Student: What is the target?

Tutor: It is a dinitrogenase iron-molybdenum cofactor biosynthesis protein from Ferriphaselus, or possibly one domain of it. The site spans a helix, strands and loops, mixing acidic side chains with nonpolar patches.

Student: The target sequence is: MSVKIAFATSDRRVVNQHFGAAEAFAIYEVDECSAHLVEVAEFIETAMDGHEGKLAAKIELLLDCAAVYCNAAGASAIQQLLAKGIQPMRVDEGSAIEVLLSGLQKNLVSDTPVWLAKHLKKQSDTSRFADDEAWQE

The starting binder, a nanobody, is: QVQLVESGGGLVQPRGSLRLSCAASGFTFSRAIMSWYRQAPGKEREMVSTIFFRGGETNYSDSVKGRFTISRDNAKNTVYLHMNSLKPEDTAVYYCNALTRRGNPWGQGTQVTVSS

The two are predicted to dock like this:
């Protein structure tokens, strides 16, 4: 069972972007044995106007992800992400994606966070409730 | 290659109706946010309507609410704009737009002219 994880990154090595300002997300598919970059999602010069419209579109395009790692996110972004079942994960600028992926792989087999367990069940079932509004590190 | 091809524009009388279509190819349509924009002569391009792909949420500009309906058919890779109660101020070139993880392509536009 694999999950998709998004990282707000300009260089595909470290998390270095605020969610709302991020122009790109590296999307990995992760299971206990492997982690692969499957796509880089880019949000450069969208036709969508307005901060809230751009935010809603960005979140819509990440709906297959269980979590998004970023350096910061505004309250509106956090609320919308949680409402869509995407866990916002705040990490320090420069946090290595490779290290975060290794930690996540360990969490797939032991001490699985509630948000991750819910997402894994959602993949095998079409009905689940979103978790509460909270950062998790 | 990515393409968006609009059709269905034309000349129509006030209070009339038209249906615009936009046929898409070259990307995963079912994972694209589809929008209609319009541009009248001498004006900036403006959003008319947007339809999301998960759950089908829609948004409309205030000037078209209650008169226009956006819809999509993922089996046909087509987005529609059903325009009712047309007014002369709806006269514009209407553009189809897709927002995807890989790009933000535009169609060539289709002319809608509402005259009495």
């Amino acid at each position: 069972m694999s999950v998709k994880i998004a990282f707000a990154t300009s260089d595909r090595r470290v998390v270095n972007q605020h969610f709302g300002a991020a122009e790109a997300f590296a999307i990995y598919e992760v299971d206990e044995c492997s982690a692969h970059l499957v796509e880089v999602a880019e949000f450069i010069e969208t036709a969508m106007d307005g901060h809230e419209g751009k935010l809603a579109a960005k979140i819509e395009l990440l709906l297959d992800c269980a979590a998004v790692y970023c350096n910061a996110a505004g309250a509106s972004a956090i609320q919308q992400l949680l409402a869509k079942g995407i866990q916002p994960m705040r990490v320090d600028e420069g946090s290595a994606i490779e290290v975060l992926l290794s930690g996540l792989q360990k969490n797939l087999v032991s001490d699985t966070p509630v948000w991750l367990a819910k997402h894994l069940k959602k993949q095998s079932d079409t009905s689940r409730f979103a978790d509460d509004e909270a950062w998790q590190e | 290659q990515v393409q968006l091809v609009e059709s269905g524009g034309g000349l129509v009388q006030p209070r009339g109706s038209l249906r615009l279509s936009c046929a898409a190819s070259g990307f995963t349509f079912s994972r694209a946010i589809m929008s209609w924009y319009r541009q009248a002569p001498g004006k900036e391009r403006e959003m008319v309507s947007t339809i999301f792909f998960r759950g089908g949420e829609t948004n409309y500009s205030d000037s078209v609410k209650g008169r226009f309906t956006i819809s999509r058919d993922n089996a046909k890779n087509t987005v529609y704009l059903h325009m009712n109660s047309l007014k002369p101020e709806d006269t514009a070139v209407y553009y189809c737009n897709a927002l995807t993880r890989r790009g933000n392509p535009w169609g060539q536009g289709t002319q809608v002219t509402v005259s009495s």

How do they meet?

Tutor: Structures and outcomes here are all computed, not measured, with each effect coming from a comparison of predicted complexes. Numbering runs sequentially along each chain and follows no antibody scheme.

The binder's CDR1 and CDR2 face the target's helix around Glu60 and the loop after it. CDR3 reaches the target's strand from Glu39 to Glu42, while framework residues meet its Ala47. Each step is judged against the best design so far.

Student: Is the R31K variant likely to gain or lose affinity?

Tutor: Likely neither; predicted affinity holds. Arg31, in CDR1, forms a salt bridge with the target's Asp64. Lysine keeps the positive charge but loses the bridge and only grazes the target's Leu61. That particular bridge therefore seems dispensable. The starting design stays.

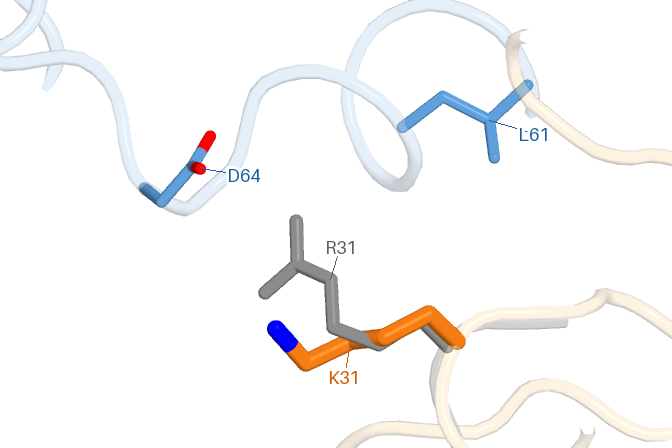
R31K beside the target's Leu61 and Asp64, with the old side chain gray, the new one orange and target residues blue. Throughout, dashed lines are the polar contacts of just the one model drawn; the text goes by what most predictions agree on, which may be fewer bonds.

Student: Say we engineer F53H into the binder. Gain, loss, or no real change?

Tutor: A large predicted loss. Phe53, in CDR2, rests against the target's Glu60 and Leu61, and its backbone hydrogen-bonds to Glu60. With histidine, the model cannot place the binder reliably. A smaller, more polar ring may cover that surface poorly.

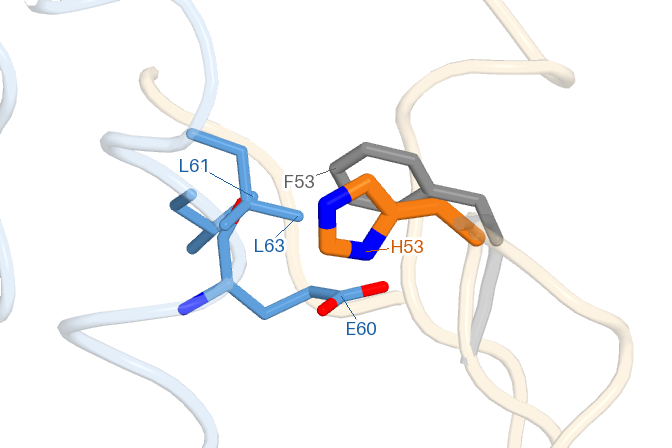
F53H laid onto the earlier pose, near the target's Glu60, Leu61 and Leu63.

Student: In the model, does R54V tighten or loosen the complex?

Tutor: Neither; the modelled complex is about as tight. Arg54, in CDR2, makes a backbone hydrogen bond to the target's Glu60 and leans on its Leu63. Valine does both too, which suggests that the charge matters little here. We keep arginine.

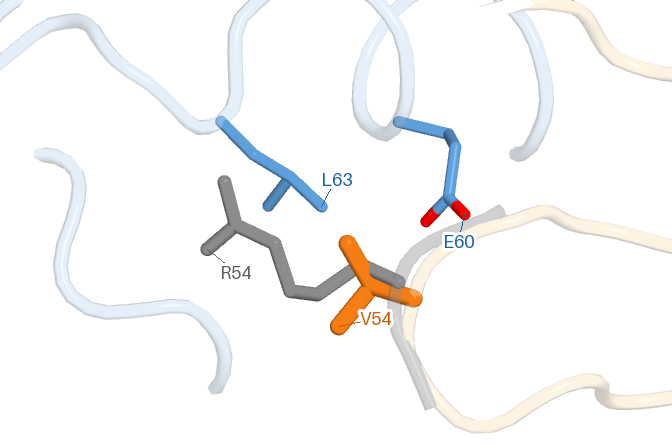
R54V with the target's Glu60 and Leu63.

Student: Is R31Y likely to raise or lower affinity?

Tutor: It is predicted to lower it sharply. The salt bridge from Arg31 to the target's Asp64 is no longer possible, and no trustworthy pose emerges. Lysine also gives up that bridge at no evident cost, so the likelier trouble is the rigid ring or the missing positive charge.

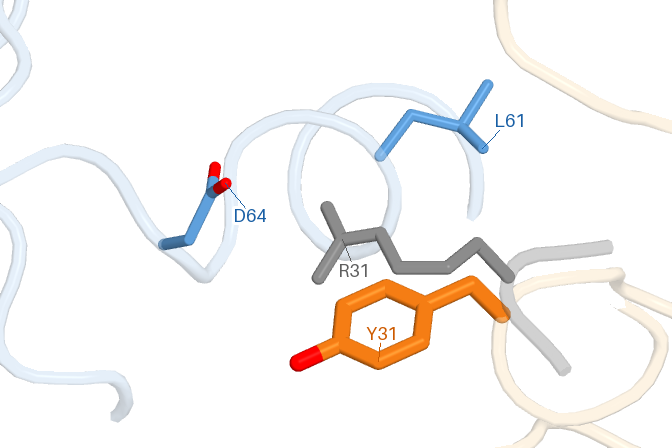
R31Y with the target's Leu61 and Asp64.

Student: Suppose we make N104Y. What happens to binding?

Tutor: A large loss is predicted. Asn104, in CDR3, only brushes the target's Glu45, Thr46 and Ala47, yet tyrosine leaves the docking uncertain. There may be too little room beside that loop for an aromatic ring.

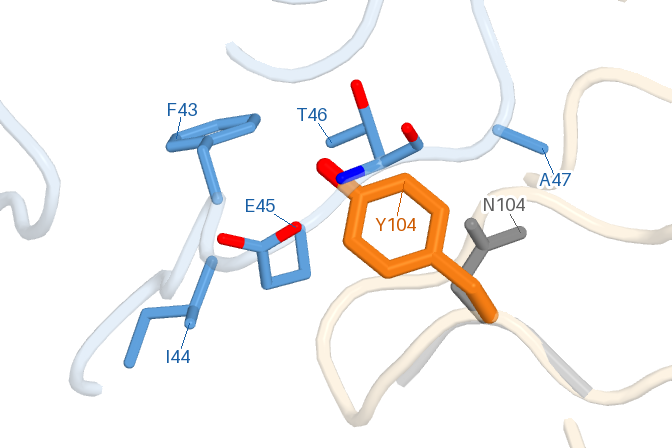
N104Y laid onto the earlier pose, beside target residues Phe43 to Ala47.

Student: Does E57P tighten or loosen the modelled complex?

Tutor: It loosens it greatly. The binder's Glu57, in CDR2, has just a glancing contact with the target's Lys84, which hardly explains why the variant has no dependable pose. Proline restricts the backbone and might distort CDR2.

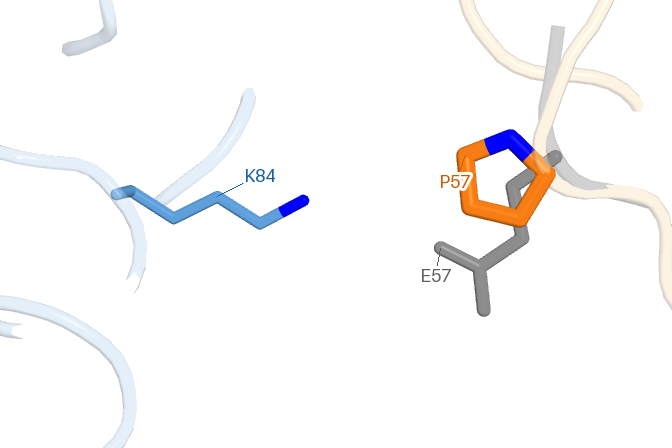
E57P laid onto the earlier pose, near the target's Lys84.

Student: Would R101H be expected to gain or lose affinity?

Tutor: To lose a great deal, in the prediction. Arg101, in CDR3, forms salt bridges with the target's Glu39 and Asp64 and lies against its Ile27, Glu39 and Ala41. It also hydrogen-bonds to the backbone of the target's Leu61 and pairs backbone to backbone with Glu42. With histidine, the model finds no convincing arrangement. Shorter and mostly uncharged, histidine probably cannot span those partners.

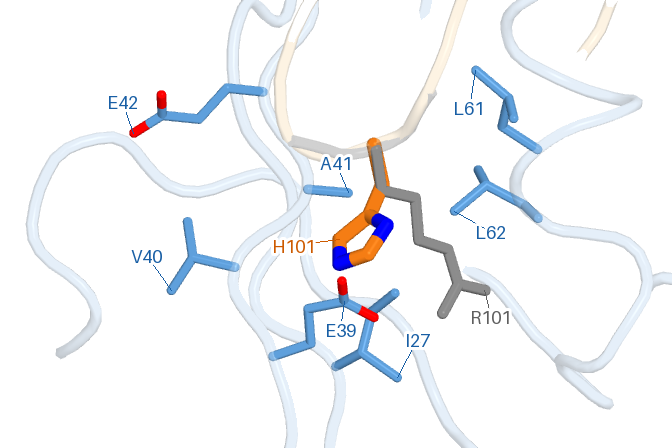
R101H laid onto the earlier pose, among the target's Ile27, Glu39 to Glu42, Leu61 and Leu62.

Student: Say we introduce N97I. Gain, loss, or no real change?

Tutor: A predicted gain. Asn97, at the base of CDR3, lightly touches the target's Ala47, while isoleucine has no consistent contact with the target. The binder's Phe53 and Leu99 also lose their packing against the target's Leu61, so the contacts don't explain the gain. Isoleucine favors strands and may steady the base of the loop. The N97I variant becomes the best design so far.

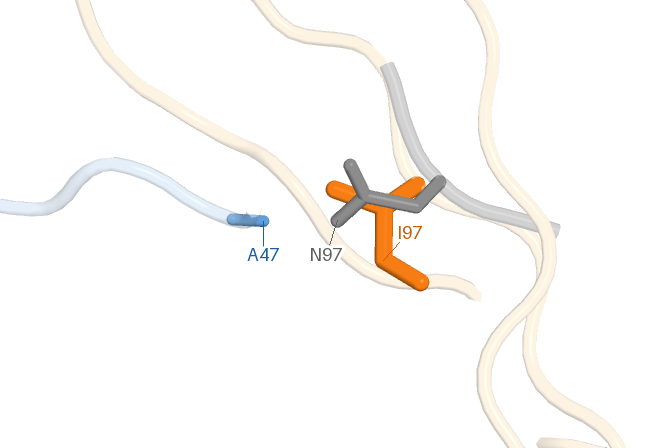
N97I with the target's Ala47.

Student: On that background, does F53W tighten or loosen the complex?

Tutor: It loosens the modelled complex severely. Phe53 still lies on the target's Glu60 and hydrogen-bonds to it through the backbone, but tryptophan leaves the binder's position unresolved. Since histidine also fares badly, being aromatic seems insufficient, and the double ring may be too wide.

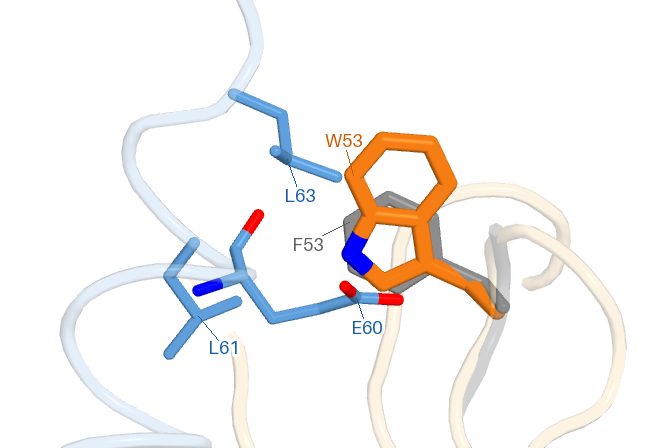
F53W laid onto the earlier pose, near the target's Glu60, Leu61 and Leu63.

Student: Is N104D likely to gain or lose affinity?

Tutor: Likely to lose heavily, by the prediction. In the best design so far, Asn104 hydrogen-bonds to the backbone of the target's Glu45. With aspartate, no credible pose appears. It has nearly the same shape, but lacks the amide hydrogen-bond donor and brings negative charge to an acidic loop. Together with tyrosine, this suggests that both size and chemistry matter.

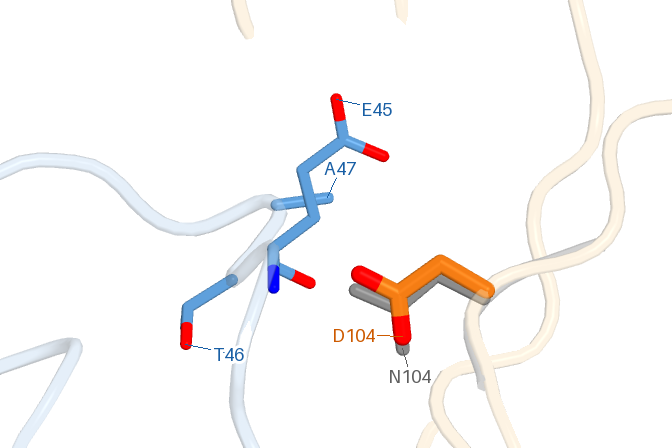
N104D laid onto the earlier pose, beside the target's Glu45, Thr46 and Ala47.

Student: Suppose we put in F53P. How does binding respond?

Tutor: With a large predicted loss, and the docking is again unreliable. Proline removes the ring that covers the target's Glu60, and it could bend the backbone that hydrogen-bonds there. All the replacements tried point to a close fit for phenylalanine.

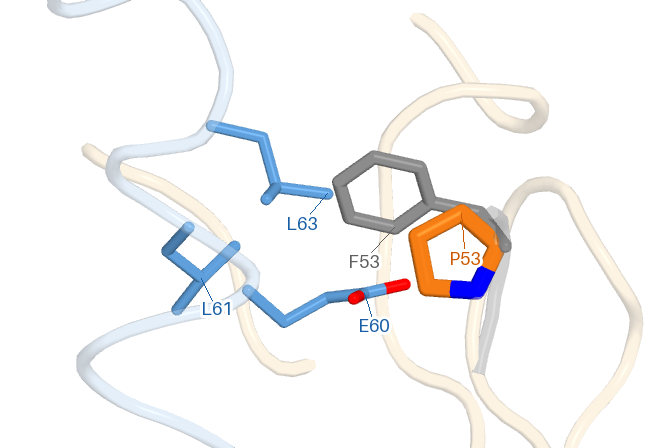
F53P laid onto the earlier pose, near the target's Glu60, Leu61 and Leu63.

Student: In the model, does L99F make the complex tighter or looser?

Tutor: Much looser. Leu99, in CDR3, now nestles against the target's Ala47 and Met48. Phenylalanine is also hydrophobic, but the model cannot settle on a placement with it. A broad, flat ring may crowd a space that suits leucine.

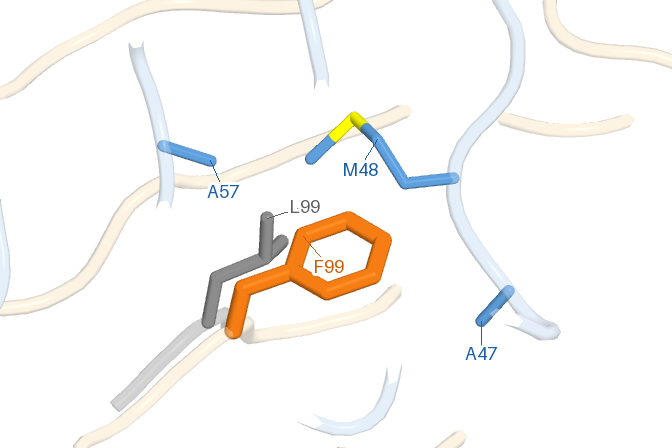
L99F with the target's Ala47, Met48 and Ala57.

Student: Is S35I likely to gain or lose affinity?

Tutor: It is predicted to gain. Ser35, at the end of CDR1, scarcely reaches the target's Ala47, whereas isoleucine presses against both Ala47 and Met48. Elsewhere, the binder's Tyr37 gains a hydrogen bond to the target's Asp49, and Phe53 regains contact with the target's Leu61. Replacing a small polar group with a larger nonpolar one plausibly fills a gap and seats the binder better. The best design so far now carries N97I and S35I.

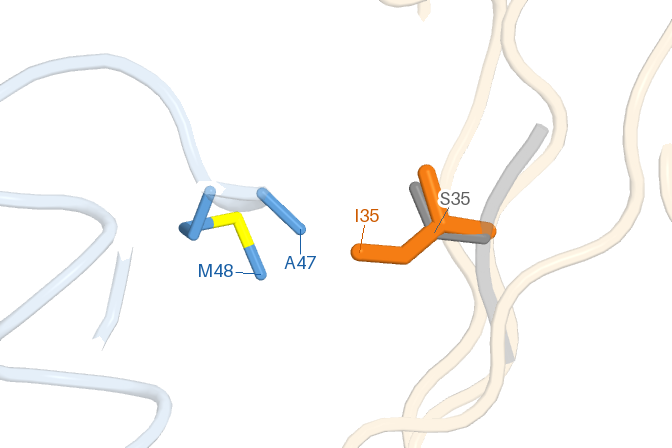
S35I with the target's Ala47 and Met48.

Student: Say we add I33F. Gain, loss, or no real change?

Tutor: A large predicted loss. Ile33, in CDR1, sits against Ala57 and Glu60 on the target's helix. With phenylalanine, the pose becomes doubtful. The helix is probably too close to admit a ring.

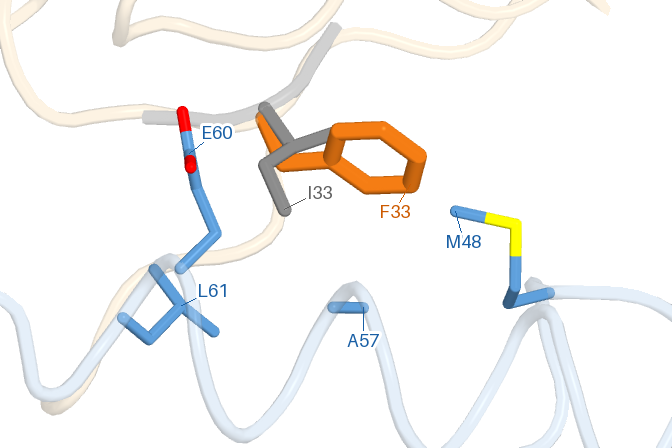
I33F laid onto the earlier pose, near the target's Met48, Ala57, Glu60 and Leu61.

Student: Does R102W tighten or loosen the modelled complex?

Tutor: It loosens it markedly. Arg102, in CDR3, forms a salt bridge with the target's Glu39 in the starting design and by now simply rests against it. Tryptophan holds no stable contact with the target. A flexible, positive side chain presumably suits that acidic spot better than a bulky neutral one.

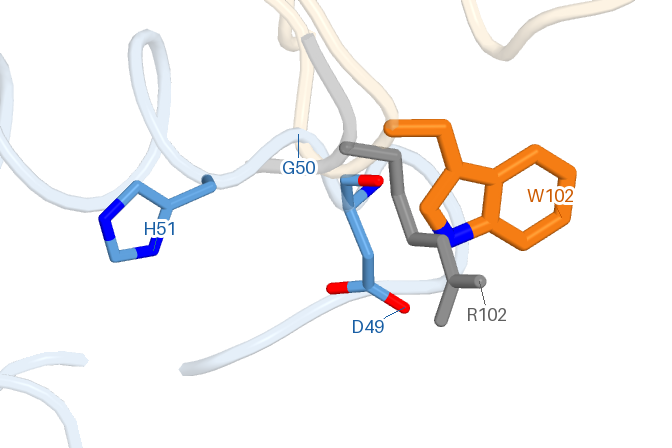
R102W with the old binder laid onto the new pose, showing the target's Asp49, Gly50 and His51.

Student: Is R101Y likely to gain or lose affinity?

Tutor: Likely to lose a lot, according to the model. Arg101 still has its whole network, including the salt bridges to the target's Glu39 and Asp64. Tyrosine cannot form those bridges, and the variant has no reliable placement. As with histidine, a ring seems a poor substitute for arginine's reach and charge.

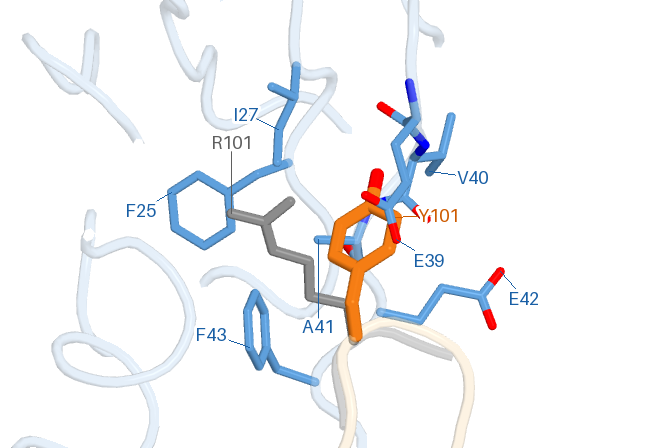
R101Y laid onto the earlier pose, among the target's Phe25, Ile27 and Glu39 to Phe43.

Student: Which design is best overall?

Tutor: The one with S35I and N97I. It is predicted to bind far better than the start, though its modelled interface is only moderately confident and real binding is unknown.

Its sequence is: QVQLVESGGGLVQPRGSLRLSCAASGFTFSRAIMIWYRQAPGKEREMVSTIFFRGGETNYSDSVKGRFTISRDNAKNTVYLHMNSLKPEDTAVYYCIALTRRGNPWGQGTQVTVSS

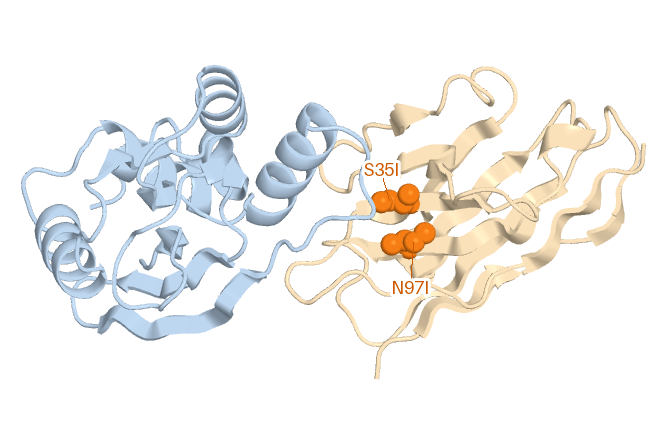
The final complex, with the target pale blue, the binder pale orange and the side chains that differ from the start as orange spheres.

Student: So what does this target want from a binder?

Tutor: The predictions favor arginine at binder position 101, reaching the target's Glu39 and Asp64, with Arg102 alongside. Against the target's helix, they favor compact Ile33 and the phenyl ring of Phe53, with Phe52 also in contact. Around the target's Ala47 and Met48, they favor aliphatic Ile35 and Leu99, with Tyr37 supplying hydrogen bonds. Ile97 appears to help indirectly, and position 104 prefers a small neutral amide.

There is some latitude, as position 31 accepts lysine and position 54 valine. The changes to avoid are new aromatic rings at 31, 33, 99, 101, 102 or 104, a different ring at 53, proline at 53 or 57, and negative charge at 104.